The target is 6-carboxy-5,6,7,8-tetrahydropterin synthase from Myxococcia.

Target sequence: MESWCRWGRYGRSTGGEEFPGVFSMLRVTRSIHFSTSLRYWLGDLSEQENRKRFGQDADRHGHNYRLEITVQGEPDALTGMVINLAQIKEVAEREIMGRFDHKDLNHDTEYFVTIPPTPENFASLIFRLLDEALPEGLLNRVRLHQSSDLYVDVIRPDS

Starting minibinder sequence: ETYDFKSDNELIEFVLSEIQELLFDPKKVESTETIDLGKYKLILTKSKDDKGNIFITAKVLDKDGKEYMTFNLVLDTNGIVTLTLYDYGPNQ

Predicted complex (target, then binder):
């Protein structure tokens, strides 16, 4: 099944010369939404220590997250293929939606026993899970929106 | 004249082809056009800002006029293309 990733062979067939088909980089972002419940709680601290450290975040609450997944690459010279949008969606649905959507991050997952599910920690975990499931090097950025006013970026470091 | 998409992936590939054609069309610097796709309606908008960045929005509407999916493309002055797909589905 072919995907849209053939942007590397642009321009000449249309007769347009205003934009010679020179793209140094192609980034593609897909967005998904999911919701969790959670609290900020460390299993090795007492209840009093947790409530003092985290305040109201130590009470169970929820977030409606928007997750942006950005992949990045240059078009393959042989095929012109860069990015498979269907693969991004399939991976995100399996690895992120399957694990977290409609779940309690503390009780329904194994990841937040000794670290709290802050947007920073959650975004870092999401990046790792997606990076392991996507072709090597393809994942560029995860942006996790916890609200309209707050997001966290996890970005692949320059090599 | 009549479009019958067997999957969302077929619809996405069609829309991406339309976006690419519009992006490289030298006669359309800024435009809005609507394409009737049967079950869906596609609204394509191309614009350019003061710096020369090119923006394309492709909105796919269902039969009730609600957004089914939206594509945003930016070609910046450094030649980098950023494409974002918002996949709303039948209920939003």
């Amino acid at each position: 099944m072919e995907s849209w990733c053939r942007w590397g062979r642009y321009g000449r067939s249309t007769g347009g010369e205003e934009f010679p088909g020179v793209f140094s980089m192609l980034r593609v972002t897909r967005s998904i939404h999911f919701s969790t419940s959670l609290r900020y709680w460390l299993g090795d601290l007492s209840e009093q220590e947790n409530r003092k450290r985290f305040g109201q975040d130590a009470d169970r609450h929820g977030h409606n997250y928007r997750l942006e997944i950005t992949v990045q690459g240059e078009p393959d010279a042989l095929t012109g293929m860069v990015i498979n949008l269907a693969q991004i969606k399939e991976v995100a649905e399996r690895e992120i939606m399957g694990r977290f959507d409609h779940k309690d991050l503390n009780h329904d997952t194994e990841y937040f026993v000794t670290i709290p599910p802050t947007p920073e920690n959650f975004a870092s975990l999401i990046f790792r899970l997606l990076d392991e499931a996507l072709p090597e090097g393809l994942l560029n950025r995860v942006r996790l929106h916890q609200s309209s006013d707050l997001y966290v970026d996890v970005i692949r470091p320059d090599s | 004249e009549t479009y019958d998409f067997k999957s969302d992936n077929e619809l996405i590939e069609f829309v991406l082809s339309e976006i690419q054609e519009l992006l490289f069309d030298p006669k359309k610097v800024e435009s809005t056009e609507t394409i009737d796709l049967g079950k869906y309606k596609l609204i394509l908008t191309k614009s350019k800002d003061d710096k020369g960045n090119i923006f394309i929005t492709a909105k796919v509407l269902d039969k009730d006029g609600k957004e089914y999916m939206t594509f945003n493309l930016v070609l910046d002055t450094n030649g980098i293309v950023t494409l974002t797909l918002y996949d709303y589905g039948p209920n939003q």

Every structure and every effect on binding described here comes from computation, not from experiment.

## Variant 1

Problem: What happens when the binder takes N9F, E13N and L16N in its first helix and I80R in its fifth strand?

Solution: The result is a large predicted loss, and no reliable complex emerges. Binder L16 and I80 originally rest against target W4 and M25, so polar replacements may spoil these contacts, but no single swap can be blamed.

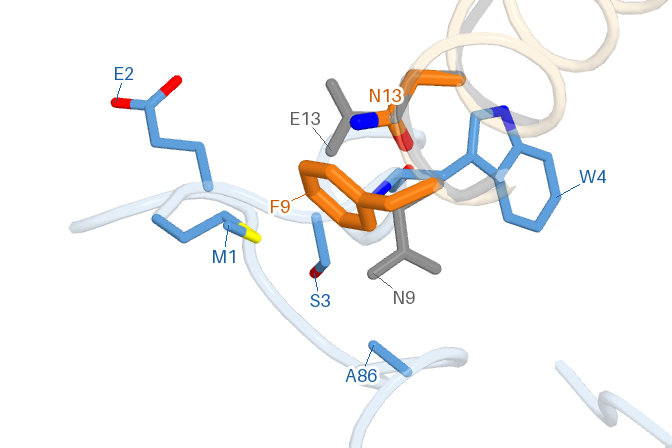
N9F and E13N overlaid on the parent complex near target S3, W4 and A86, with old side chains gray, new ones orange and target residues blue. Dashes in these pictures mark polar contacts in a single prediction; a bond that most other predictions lack is treated as absent in the text.

## Variant 2

Problem: How does the strand swap L83A fare?

Solution: It is predicted to be deleterious, and the binder's placement becomes uncertain. Binder L83 forms backbone hydrogen bonds with target R27 and T29. Alanine could form these too, so the contacts alone do not explain the loss.

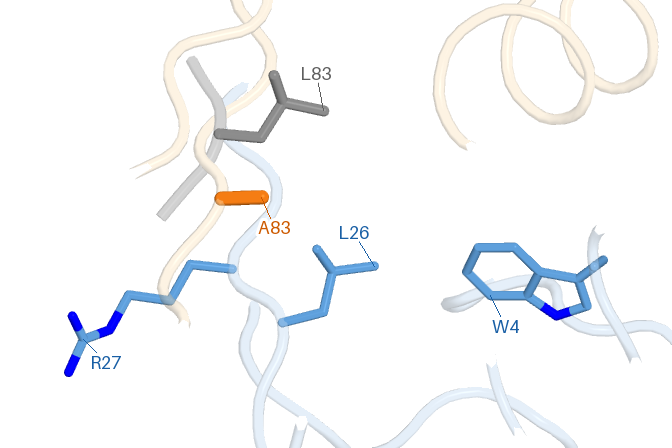
L83A with target W4, L26 and R27.

## Variant 3

Problem: What does L16I do in the helix?

Solution: It is predicted to be neutral, so the parent sequence stays. The leucine's contact with target W4 gives way to a glancing one with V82, and binder I19 leaves target W7. Neither original contact seems essential.

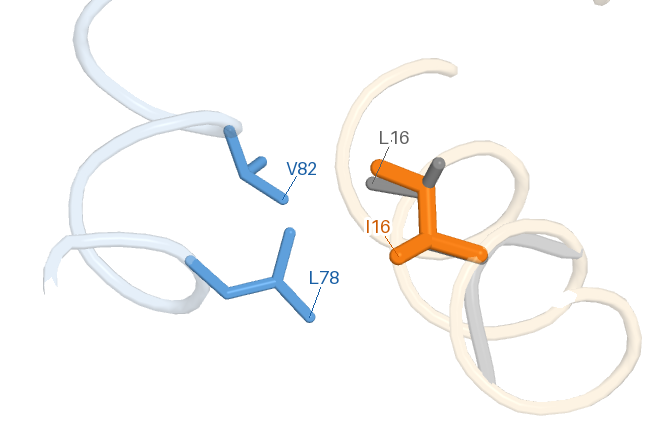
L16I near target L78 and V82, with the old binder overlaid on the new complex.

## Variant 4

Problem: What follows from Q20M, further along the helix?

Solution: A large predicted gain makes this the new parent sequence. Glutamine lies against target W7 and Y10, whereas methionine reaches W7, F23 and M81, a greasy patch that plausibly suits a flexible, nonpolar chain. The binder shifts, bringing its E13 and L16 against target V82 and pairing its E21 with target R6, while its I19 and L73 leave W7.

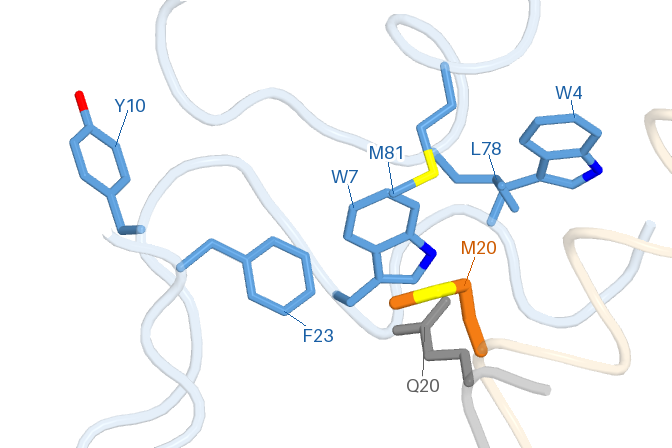
Q20M among target W7, Y10, F23 and M81.

## Variant 5

Problem: What is the effect of the helix swap L16P?

Solution: This is a predicted loss. Leucine now sits against target M81 and V82, but proline only grazes L78 and M81. Binder I12 gains contact with target L85, while binder N78 and G79 lose hydrogen bonds to target S24. Proline lacks a backbone NH and may distort the helix.

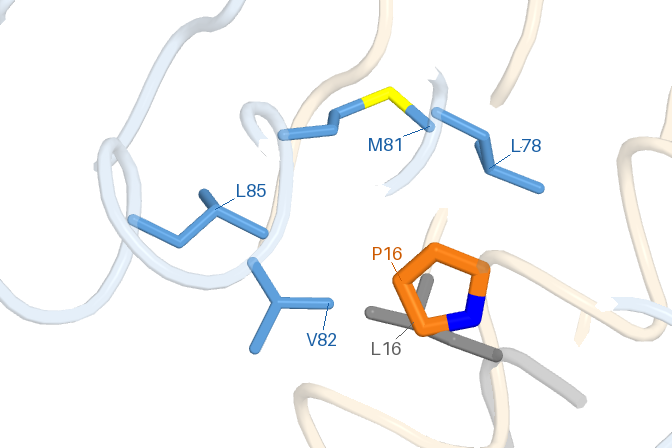
L16P beside target L78, M81, V82 and L85.

## Variant 6

Problem: How do N9H and L23V in the helix combine with Y86S and D87L in the strand?

Solution: They are predicted to be strongly deleterious, leaving no trustworthy arrangement of the chains. Leucine cannot reproduce the salt bridges from binder D87 to target R30 and K89. Smaller residues at binder 23 and 86 may also weaken contacts with target F23 and S31.

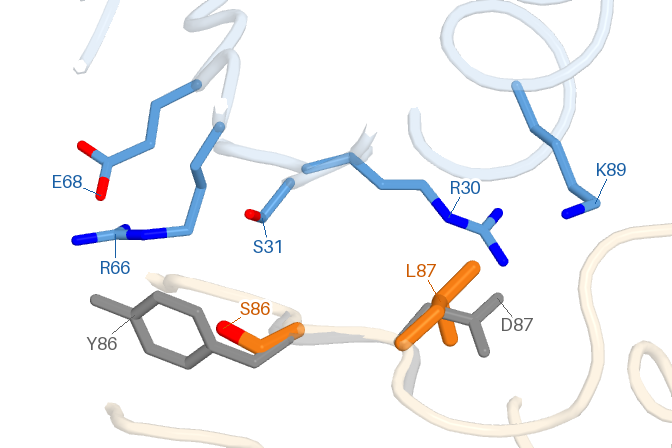
D87L and Y86S overlaid on the parent complex near target R30, S31 and K89.

## Variant 7

Problem: What does T82D do in the strand?

Solution: It is predicted to be beneficial and joins Q20M in the parent sequence. Threonine only brushes target R27, while aspartate lies against it and forms a salt bridge. Matching that positive charge apparently outweighs the loss of the bridge from binder E21 to target R6 as the binder shifts.

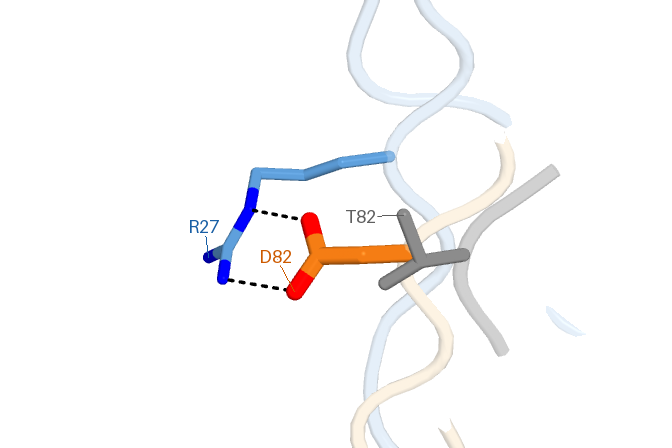
T82D with target R27.

## Variant 8

Problem: What comes of I12D and M20Y in the helix, D25R in a loop and L83N in the strand?

Solution: Together they give a large predicted loss. Binder D12 and D8 gain salt bridges to target R30 and K89 respectively, and R25, like the aspartate before it, makes no lasting contact. However, binder Y20 touches W7 in place of target F23 and M81, and binder N83 keeps its backbone bonds but loses target M81. Reduced nonpolar contact may be the cost.

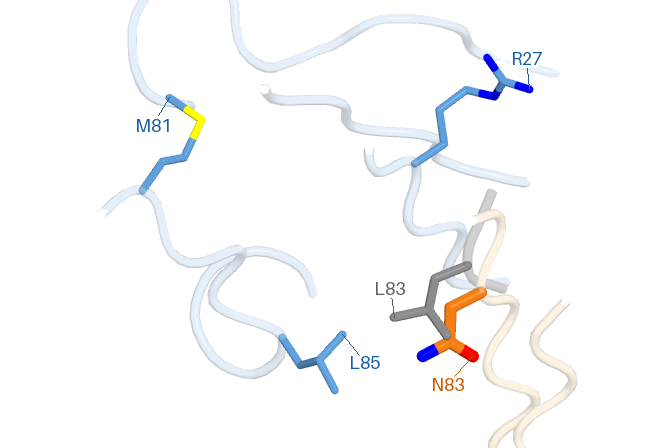
L83N near target R27, M81 and L85.

## Variant 9

Problem: How does I12D fare alongside the strand swaps V81M, L85W and Y86H?

Solution: The set is predicted to be strongly deleterious. The new strand residues preserve their predecessors' contacts, and binder D12 and W85 both reach target K89. Yet the binder moves, and its helix loses target M81 and V82. The bulky tryptophan could drive this, though no variant tests it alone.

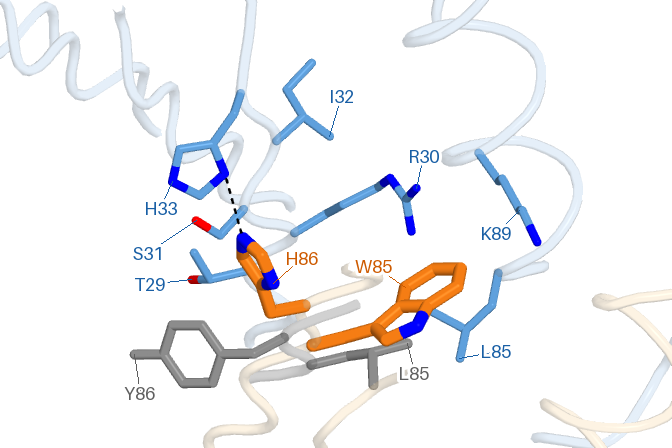
L85W and Y86H near target R30, S31, L85 and K89.

## Variant 10

Problem: What is the effect of D82L in the strand?

Solution: A predicted loss follows. Leucine still lies against target R27 but cannot form the salt bridge. Together with T82D, this suggests that charge matters here beyond simple contact.

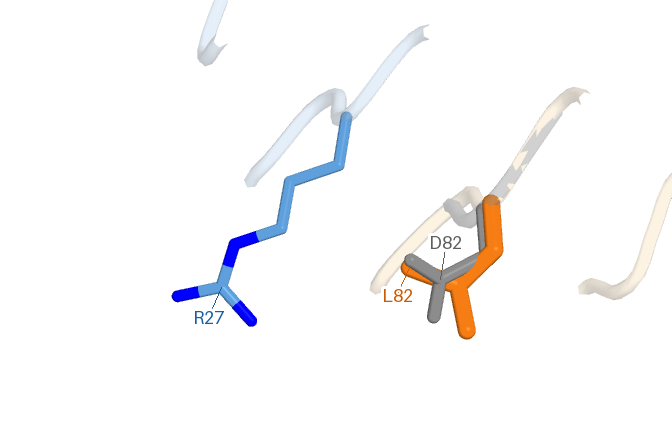
D82L with target R27.

## Variant 11

Problem: What happens with L23A in the helix, N78Y in a loop, and T84D and Y86L in the strand?

Solution: The combination is predicted to be deleterious. Binder Y78 retains the hydrogen bond to the target S24 backbone, but A23 loses target F23, and binder D84 and L86 only skim target T29 and S31. The shifted binder also leaves target M81 and V82 with its helix, and new contacts with target G21 and V28 apparently fail to compensate.

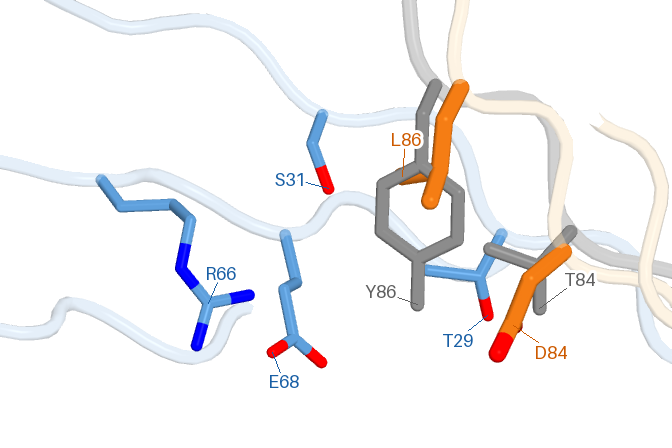
Y86L and T84D near target T29 and S31.

## Variant 12

Problem: How does the helix swap F24L fare?

Solution: No clear change is predicted, and the parent sequence stands. Phenylalanine touches target F19 and F23, while leucine keeps only F19. An aromatic ring seems optional here.

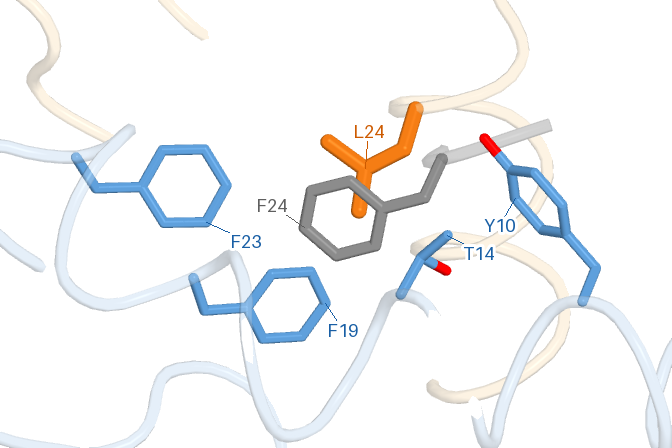
F24L near target Y10, F19 and F23.

## Variant 13

Problem: What do L16N, L23D and F24T in the helix do together with G79Q in the strand?

Solution: They bring a large predicted loss, with no dependable model of the complex. Binder L23 and F24 both lie against target F23, which probably disfavors polar neighbors. Glutamine might also crowd the spot where binder G79 hydrogen-bonds to target S24.

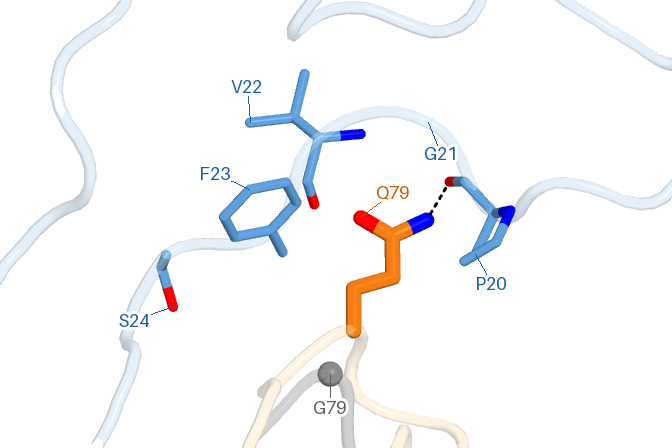
G79Q near target V22, F23 and S24.

## Variant 14

Problem: What follows from the strand swap D87W?

Solution: It is predicted to be strongly deleterious, and the binder can no longer be placed reliably. A bulky, neutral ring replaces the carboxylate that pairs with target R30 and K89. Lost charge, crowding or both could be responsible.

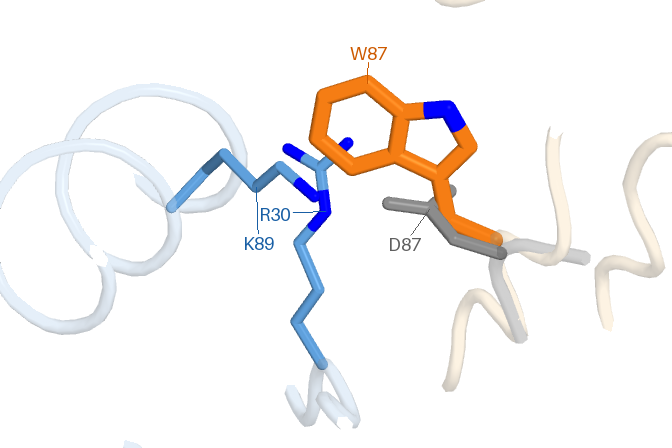
D87W overlaid on the parent complex beside target R30 and K89.

## Variant 15

Problem: How do E13V, L16Y and M20F in the helix combine with L85H in the strand?

Solution: The outcome is a large predicted loss. Binder V13 loses target V82, Y16 trades target L78, M81 and V82 for L85, and F20 keeps target F23 but loses M81. Binder H85 gives up its side-chain contacts and a backbone bond to target S31. The rigid rings may fit poorly and displace the binder.

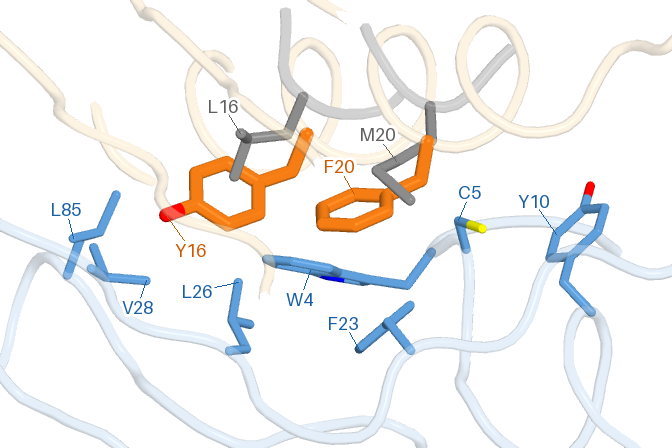
M20F and L16Y near target W4, F23 and L85.

## Variant 16

Problem: What comes of I12E, L16E and S17G in the helix with Q92H at the C-terminus?

Solution: This is a predicted gain, and all four swaps are kept. Where isoleucine only grazes the target, binder E12 forms salt bridges with target R30 and K89. Binder E16 leaves target L78, M81 and V82 to touch L85 and hydrogen-bond with S3. Neither G17 nor H92 makes a lasting contact.

The binder shifts, so that its N9 meets target A86 and K89 and its M20 trades target F23 and M81 for W7. The new polar contacts plausibly explain the gain, but no swap is isolated, and both variants carrying the similar I12D are predicted losses.

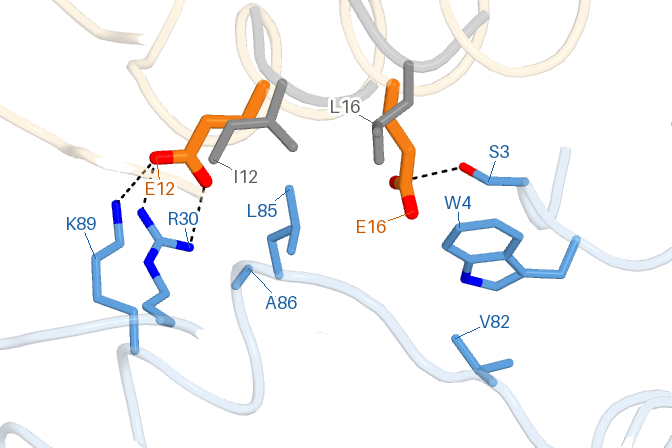
L16E and I12E near target S3, R30, L85 and K89.

## The resulting design

The best design carries I12E, L16E, S17G, Q20M, T82D and Q92H. It shows a large predicted gain over the start, with a confidently modelled interface.

Final sequence: ETYDFKSDNELEEFVEGEIMELLFDPKKVESTETIDLGKYKLILTKSKDDKGNIFITAKVLDKDGKEYMTFNLVLDTNGIVDLTLYDYGPNH

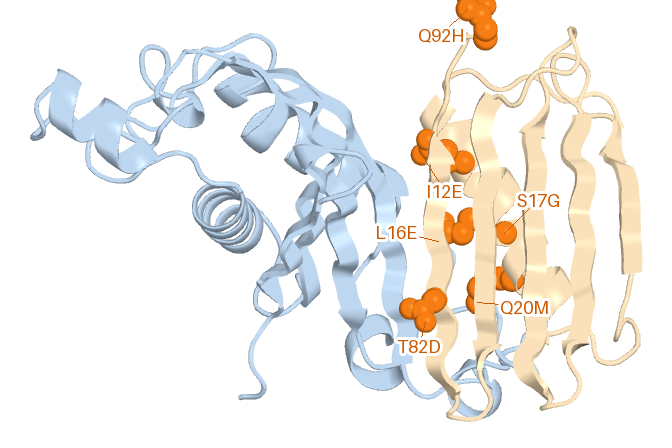
The whole final complex, with the target pale blue, the binder pale orange and side chains that differ from the start as orange spheres.

## What the target wants

The predictions favor a binder strand, residues 79 to 85, that pairs through its backbone with target S24 to T29. In the best design, binder V81, L83 and L85 add nonpolar contacts with target F23, L26, V28 and R30.

They also favor acidic side chains facing the target's basic ones: binder D82 for R27 and D87 for R30. Glutamates at binder 12 and 16, reaching target R30, K89 and S3, are supported only as part of a group. Near the target's aromatic W7, F19 and F23, the predictions favor methionine at binder 20 and accept phenylalanine or leucine at 24.

The changes to avoid are proline at binder 16, alanine at 83, leucine at 82 and tryptophan at 87. Aromatic rings at 20 and smaller or polar residues at 23 also look unfavorable, though they appear only alongside other swaps.